# Side-chain swaps in a minibinder against a Myxococcota STAS/SEC14 domain-containing protein

The target is a STAS/SEC14 domain-containing protein from Myxococcota.

Target sequence: MEVEVVSEGPVHCFAALGNVLLSVYWGAPDAAVLHDRIAWVERVRASHGKGGLLVVVCDGASGSLPDAAFRERSRAQAQRFEDTIVFSASVIEGDGVLPGLVRAFLRGLALLAPRRVETAFFERVEPAAAWVEARAVPHGGPDATQLRNALETLRARRLP

Starting binder sequence: SSSESELEEELRSTAREIKKKIKASNNDKVLSKFNEIIDWIDDDDDGDVEFIMFFLSIIFKNA

The predicted pose of the binder on its target:
Amino acid sequence: MEVEVVSEGPVHCFAALGNVLLSVYWGAPDAAVLHDRIAWVERVRASHGKGGLLVVVCDGASGSLPDAAFRERSRAQAQRFEDTIVFSASVIEGDGVLPGLVRAFLRGLALLAPRRVETAFFERVEPAAAWVEARAVPHGGPDATQLRNALETLRARRLP
Amino acid sequence: SSSESELEEELRSTAREIKKKIKASNNDKVLSKFNEIIDWIDDDDDGDVEFIMFFLSIIFKNA
Repeated sequence: MEVEVVSEGPVHCFAALGNVLLSVYWGAPDAAVLHDRIAWVERVRASHGKGGLLVVVCDGASGSLPDAAFRERSRAQAQRFEDTIVFSASVIEGDGVLPGLVRAFLRGLALLAPRRVETAFFERVEPAAAWVEARAVPHGGPDATQLRNALETLRARRLP
Repeated sequence: SSSESELEEELRSTAREIKKKIKASNNDKVLSKFNEIIDWIDDDDDGDVEFIMFFLSIIFKNA
């Protein structure tokens, strides 16, 4: 199973690995970059039926927060693709009290959200990759080793 | 009260704890951004968790 870079810019990389989109961020990209993943979602619907996201915000992330356009477009795509994108794992790294509270807050929000996208939050890539494997492999997607190796490669693209 | 009401109270409690930690760090920029996110959640009950996760991650990476 081969990694396909779908979109890449100064602060983001979207890369497809079968029915999983790896979304790596080093800052807030323009809302227009969210358009770049639409064709991949349509291919997943046709080829696998179901897929999902594995999202990592890297150490050293900087810049402005995503704007209202990013928020609106992200929400619209989540609604548009809710029958195809059915799981999402997000890695929020950090061992302090504040990152822990953030993960707890996000878990609470996920419990109140519409139940079509199964969502989970992790402090490390390893458990996130295992969680994604359990949901992606039944639909012909990648295993945890493939996911970890691909993320390692993508995160290294922004070395100084 | 309902299960949904209990979850909403837990969310408010967690948000208050986050604000306390941000205030303790004297980071007014981060506090202002967190309050902005909370206002967006209150305005839109659909809740796009991916968007909110991304915002909160950026806030804490810059704090």

All structures and binding outcomes below are computed predictions, and none has been measured.

## Round 1: K33Q+D46F

With K33Q+D46F, computed binding goes up relative to the starting binder. Position 33, in the binder's second helix, touches target L65 as either lysine or glutamine. In the following loop, D46 gives up a salt bridge to target R75 and a hydrogen bond to target Q79, and the new phenylalanine lies against target L109. Nearby, binder D48 trades a hydrogen bond to target S74 for a salt bridge to target R115.

The added nonpolar contact may help, but neither swap is tested alone. Both are kept in the parent sequence, the best design so far and the basis for the next round.

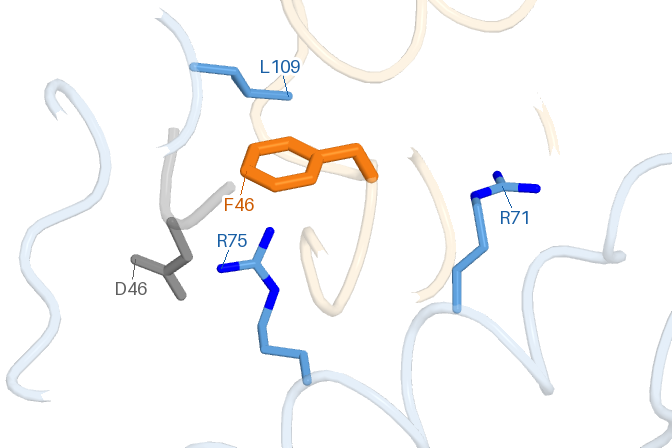
D46F near target R71, R75 and L109, with the old binder laid onto the new pose, the old side chain in gray, the new one in orange and target residues in blue. In every panel, a dashed line is a polar contact in that particular model; the description keeps to bonds found in a majority of the models.

## Round 2: L11A

L11A is predicted to impair binding. In the binder's first helix, L11 rests against target F105, G108, L109 and L112, a nonpolar stretch of helix. Alanine only grazes this surface and no longer reaches target L109, so a methyl group is probably too small to cover it. The parent sequence keeps L11.

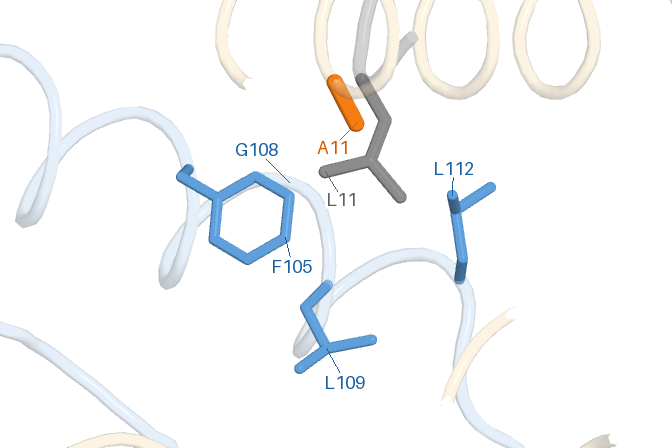
L11A beside target F105, G108, L109 and L112.

## Round 3: D44E+F55Y

The D44E+F55Y variant is expected to be a weaker binder than the parent sequence. At binder loop position 44, glutamate preserves the salt bridge to target R75 but not the backbone hydrogen bond, and the neighboring D45 loses its links to target R71. In the third helix, Y55 retains the phenylalanine's contacts with target A28, L65 and P66 but drops S64.

The longer acid may disturb the loop, or the hydroxyl may suit its largely nonpolar surroundings poorly. The effects cannot be separated, and neither swap is kept.

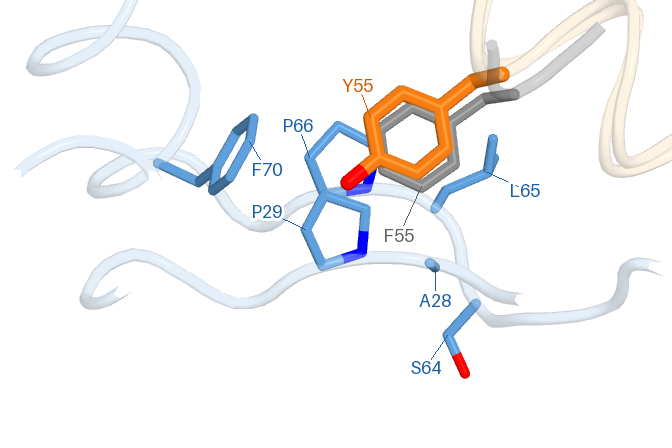
F55Y among target A28, P29, S64, L65, P66 and F70.

## Round 4: L11M+W40E

Computed binding goes down with L11M+W40E. Methionine at binder position 11 meets the same target residues as leucine. The clearer change is in the second helix, where W40 spans target L65, P66 and R71. Glutamate forms a salt bridge with that arginine but leaves the leucine and proline, and binder E36 and I37 also lose touch with target L65.

Reduced nonpolar coverage is a plausible cause, although a cost from methionine cannot be excluded. The parent sequence stands.

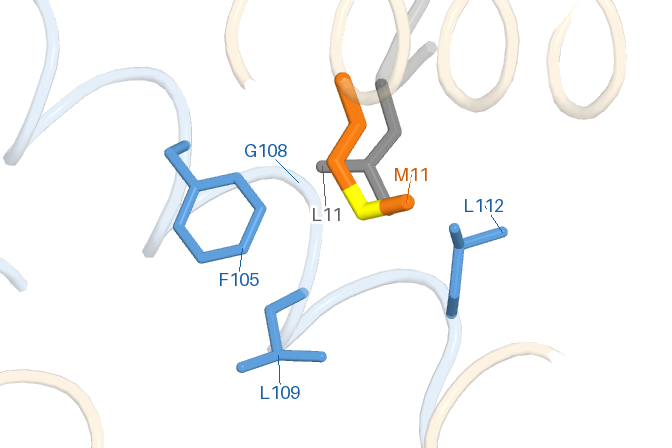
L11M with target F105, G108, L109 and L112.

## Round 5: L7I

A binder carrying L7I is predicted to bind more tightly. Leucine at this first-helix position contacts target L111 and L112, and isoleucine keeps both while also reaching target G108. Glycine has no side chain and leaves a shallow hollow on a helix, which isoleucine, branching closer to the backbone, may fit better. L7I joins the parent sequence.

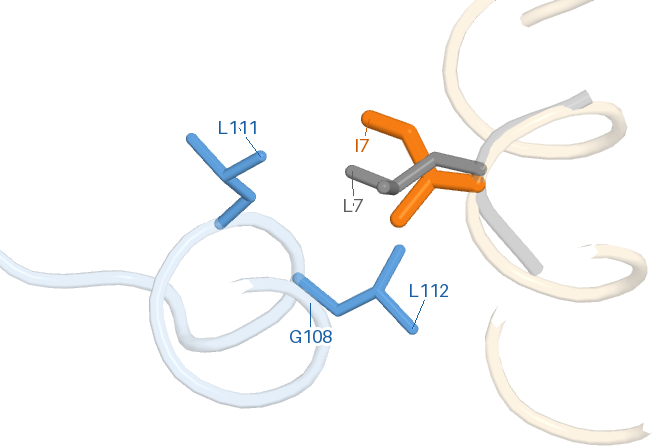
L7I next to target G108, L111 and L112.

## Round 6: F51G+F54Y

F51G+F54Y, a pair of swaps in the binder's third helix, is predicted to impair binding. F51 sits against target L34, R37, F70 and S74, whereas glycine retains only a faint contact with the serine. Binder Y54 stays against target Y25 and P29 and hydrogen-bonds to the backbone of target G27, but lacks the phenylalanine's contacts with target A28 and V57.

Glycine removes a large ring and tends to destabilize helices, making it a reasonable suspect, though the pairing leaves this unproven. Both swaps are discarded.

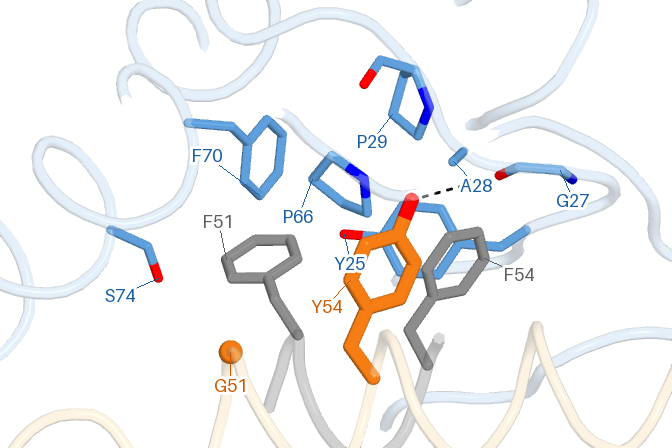
F51G+F54Y with target Y25, G27, A28, P29, P66, F70 and S74.

## Round 7: I52A

With I52A, the design is predicted to bind more weakly. In the third helix, I52 leans on target L109, while alanine merely brushes target L106 and L109. The salt bridge from binder D44 to target R75 also disappears, as does the contact between binder F55 and target L65. As in round 2, this nonpolar target helix appears to need more bulk than alanine supplies. I52 stays.

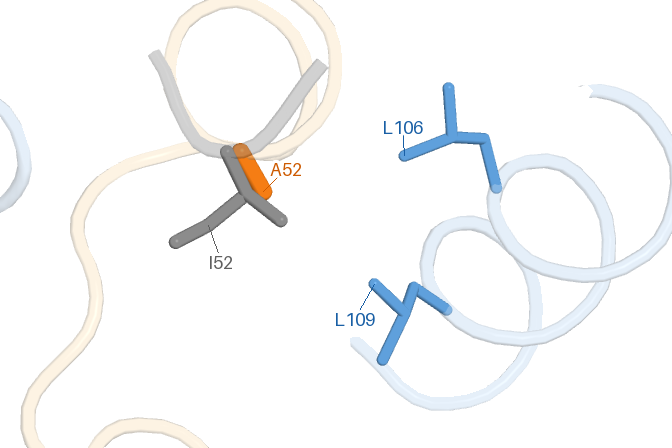
I52A facing target L106 and L109.

## Round 8: E50L

After the E50L swap, computed binding goes down. The third-helix glutamate forms a salt bridge with target R37, which leucine replaces with contacts to target L53 and S88. In the binder's loop, D44 loses its backbone hydrogen bond to target R75, and D45 loses its hydrogen bond and salt bridge to target R71. The new packing apparently does not repay these polar losses, and the parent sequence retains E50.

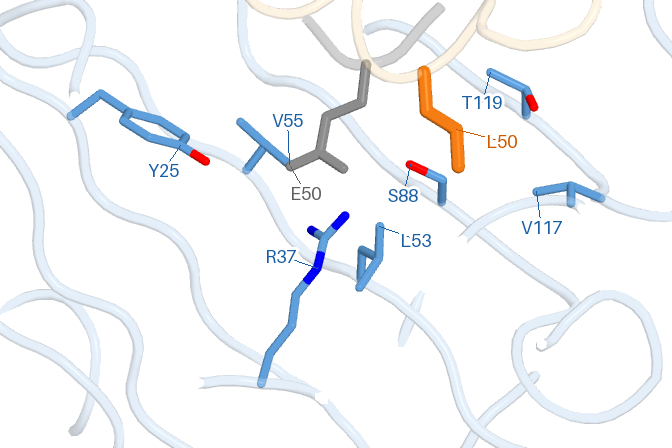
E50L amid target Y25, R37, L53, V55, S88, V117 and T119.

## Round 9: F54Q

The F54Q variant is expected to be a much stronger binder. In the third helix, F54 contacts target Y25, G27, A28, P29 and V57. Glutamine instead hydrogen-bonds to target Y25 and lies against it and V55, both on target strands. Binder Q33 gains a hydrogen bond to the backbone of target G63, and binder E50 exchanges its salt bridge to target R37 for a hydrogen bond to target S88.

A slimmer, flexible amide may satisfy the tyrosine in a way that a phenyl ring cannot, and the adjustments elsewhere may contribute. F54Q is carried into the parent sequence.

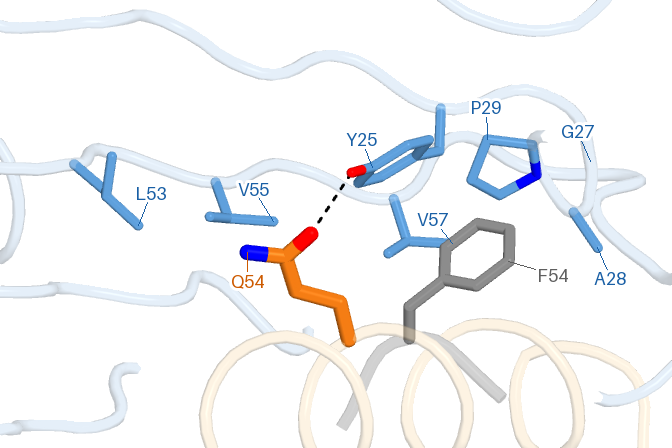
F54Q with target Y25, G27, A28, P29, L53, V55 and V57.

## Round 10: D42M

D42M is predicted to impair binding severely. Neither aspartate nor methionine at this second-helix position makes lasting contact with the target, so direct contacts do not explain the result. Elsewhere, binder F46 and F60 gain nonpolar contacts, while binder W40 leaves target L65 and binder D44 loses its salt bridge to target R75. An indirect effect on the adjoining loop is possible. The swap is dropped.

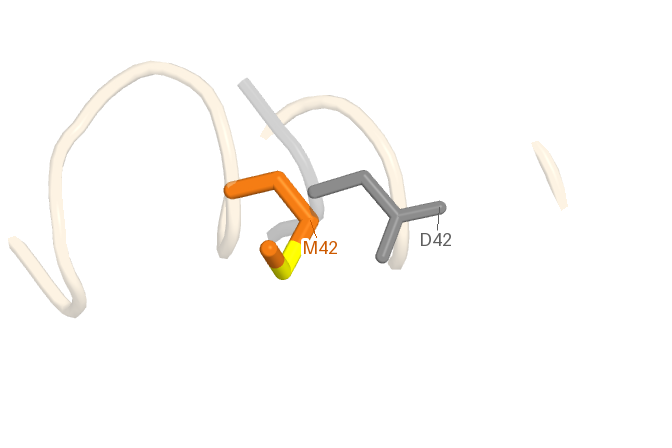
D42M, with no target residue near enough to be drawn.

## Round 11: E4R+F60K

Computed binding goes down sharply with E4R+F60K. Early in the binder's first helix, arginine settles against target L112, which glutamate scarcely reaches. In the third helix, F60 gives up its contact with target V102, and lysine hydrogen-bonds to the backbone of target E93 instead.

Replacing a nonpolar contact with a charged group could be costly, but this round alone cannot apportion the loss. The parent sequence is unchanged.

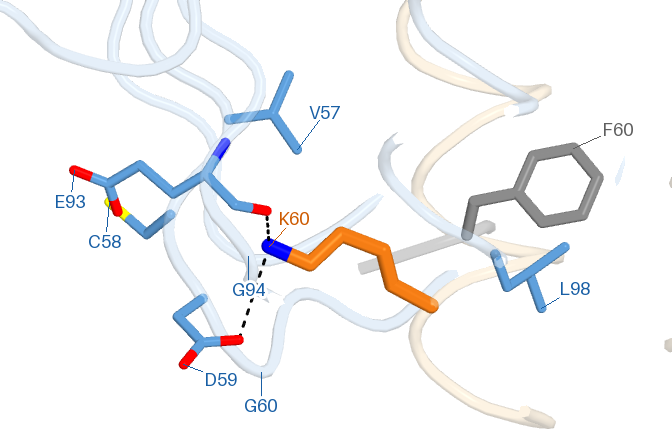
F60K near target V57, C58, D59, G60, E93, G94 and L98.

## Round 12: G47V+F60K

The G47V+F60K design is predicted to bind far more weakly. Binder loop residue G47 lies at the fringe of target R71, S74 and R75, whereas valine makes only glancing contact with target L109. Binder K60 forms a salt bridge with target D59 in place of the ring's contact with target V102, and the binder as a whole moves.

Valine may restrict a loop that relies on glycine's flexibility, but the loss of F60 is common to this round and the previous one. Neither swap is retained.

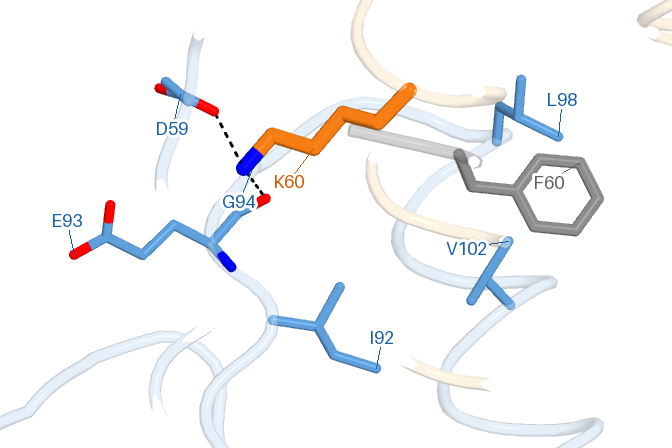
F60K with target D59, I92, E93, G94, L98 and V102.

## Round 13: W40E

W40E on its own is expected to give a much weaker binder. Glutamate again pairs with target R71 and gives up the tryptophan's contacts with target L65 and P66. The binder repositions, losing the hydrogen bond from its Q33 to target G63 and the contact from its A15 to target F105. A salt bridge seems a poor substitute for the broad indole surface, and W40 remains in the parent sequence.

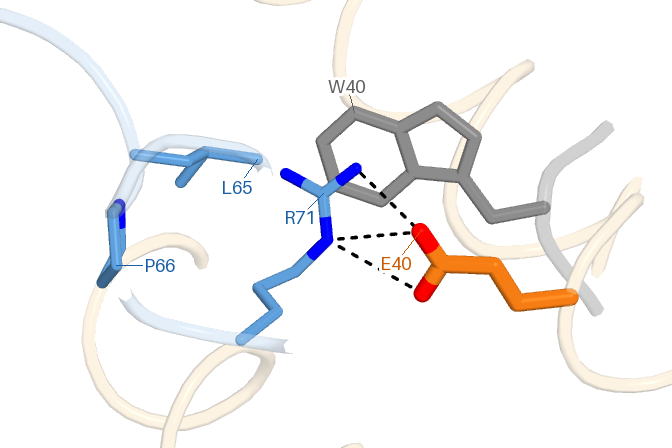
W40E beside target L65, P66 and R71.

## Round 14: Q33M

With Q33M, computed binding goes down steeply. Both side chains reach target L65 from the second helix, but methionine lacks the glutamine's hydrogen bond to the backbone of target G63. Binder I58 also loses contact with target A61. Because the two side chains are similar in size, the result suggests that the amide matters for holding this target loop. Q33 is kept.

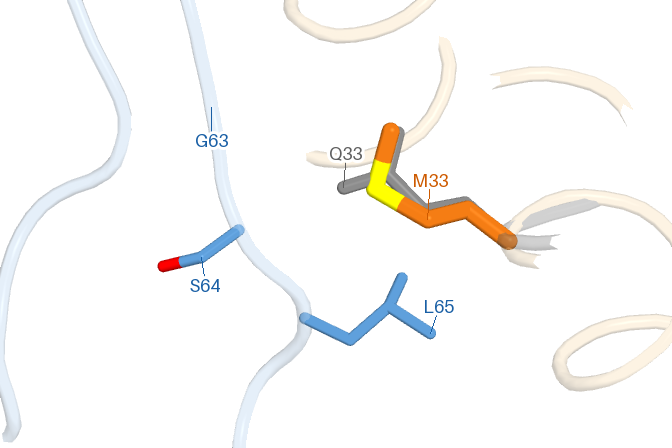
Q33M alongside target G63, S64 and L65.

## Round 15: F60K

Alone, F60K is predicted to impair binding greatly. The contact with target V102 vanishes, lysine finds no consistent partner, and the binder sits differently, with its Q33 no longer bonded to target G63 and its E36 and I37 away from target L65.

This swap is thus sufficient for a loss like those in rounds 11 and 12. The site probably needs a nonpolar side chain, since lysine fares poorly whether or not it finds a polar partner. The parent sequence keeps F60.

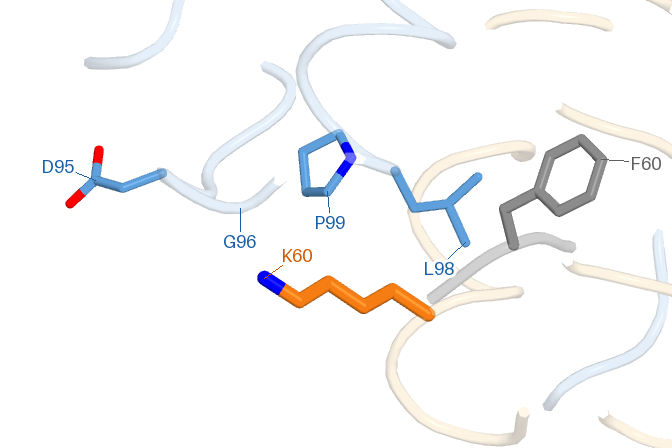
F60K near target D95, G96, L98 and P99, with the old binder laid onto the new pose.

## Round 16: W40Y

The W40Y variant is predicted to bind more weakly. Tyrosine lies against target R71 and hydrogen-bonds to it, but does not cover target L65 and P66 as tryptophan does. The penalty is milder than for glutamate in round 13, suggesting that a smaller aromatic ring does part of the indole's job. The swap is not adopted.

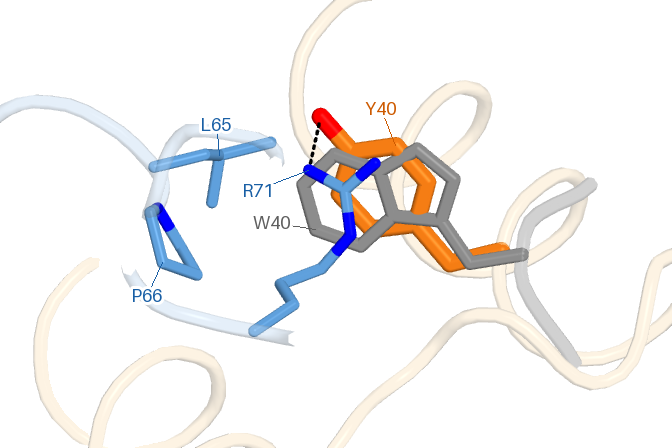
W40Y next to target L65, P66 and R71.

## Round 17: W40E+F60K

Combining W40E+F60K makes computed binding go down by a large margin. Binder E40 has only its salt bridge to target R71, and binder K60 has no persistent partner, so the aromatic contacts with target L65, P66 and V102 are gone. The binder's placement changes, and its F34 separates from target F105. This agrees with the results for each swap alone, and the parent sequence stands.

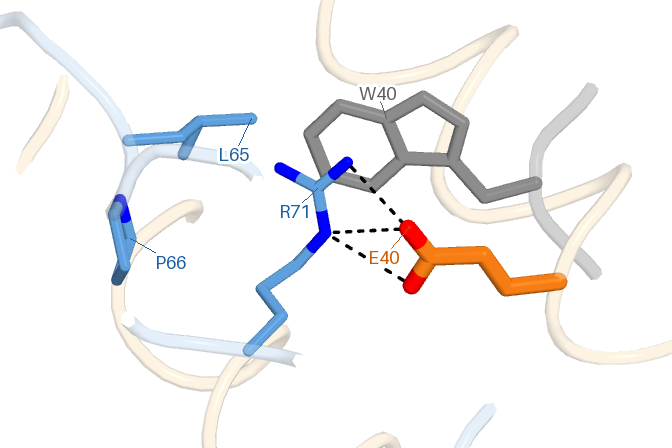
W40E with target L65, P66 and R71.

## The best design and what the predictions favor

The best design is the parent sequence from round 9, which carries L7I+K33Q+D46F+F54Q. It is predicted to bind far more tightly than the starting binder, and its interface is modelled with confidence.

Final binder sequence: SSSESEIEEELRSTAREIKKKIKASNNDKVLSQFNEIIDWIDDDDFGDVEFIMQFLSIIFKNA

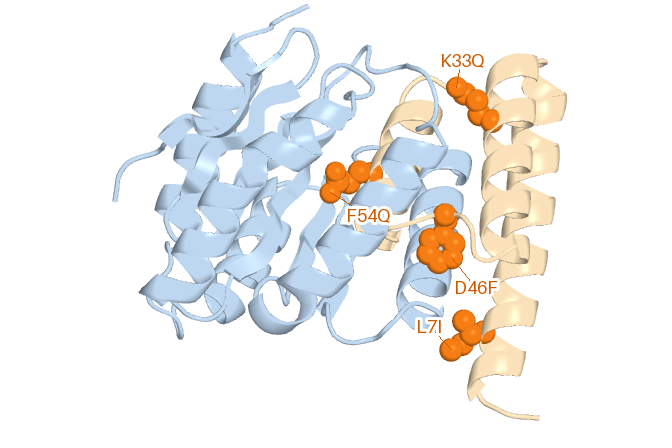
The whole final complex, with the target in pale blue, the binder in pale orange and the side chains that differ from the start as orange spheres.

The predictions favor substantial nonpolar side chains along the target helix running from V97 to L112. On the binder, these include isoleucine at 7, leucine at 11, isoleucine at 52 and phenylalanine at 60. Target L65 and P66 offer a second nonpolar surface, covered by binder F55 and W40, and tryptophan is the best of the residues tried at 40. Binder F51 lies against target V33, L34, R37 and F70, although neither it nor F55 is tested alone. The value of binder F46 is uncertain, as it arrives with another swap and has no firm target contact in the final model.

Polar side chains are favored where they have specific partners. Binder Q54 bonds to target Y25, binder Q33 to the backbone of target G63, and binder E50 to target S88 and T119. The binder's loop aspartates D44 and D45 pair with target R75 and R71, respectively.

The predictions disfavor alanine at binder position 11 or 52, a charged residue in place of the ring at 40 or 60, and nonpolar replacements at 33 or 50. They also disfavor methionine in place of binder D42, even though that residue has no direct partner on the target.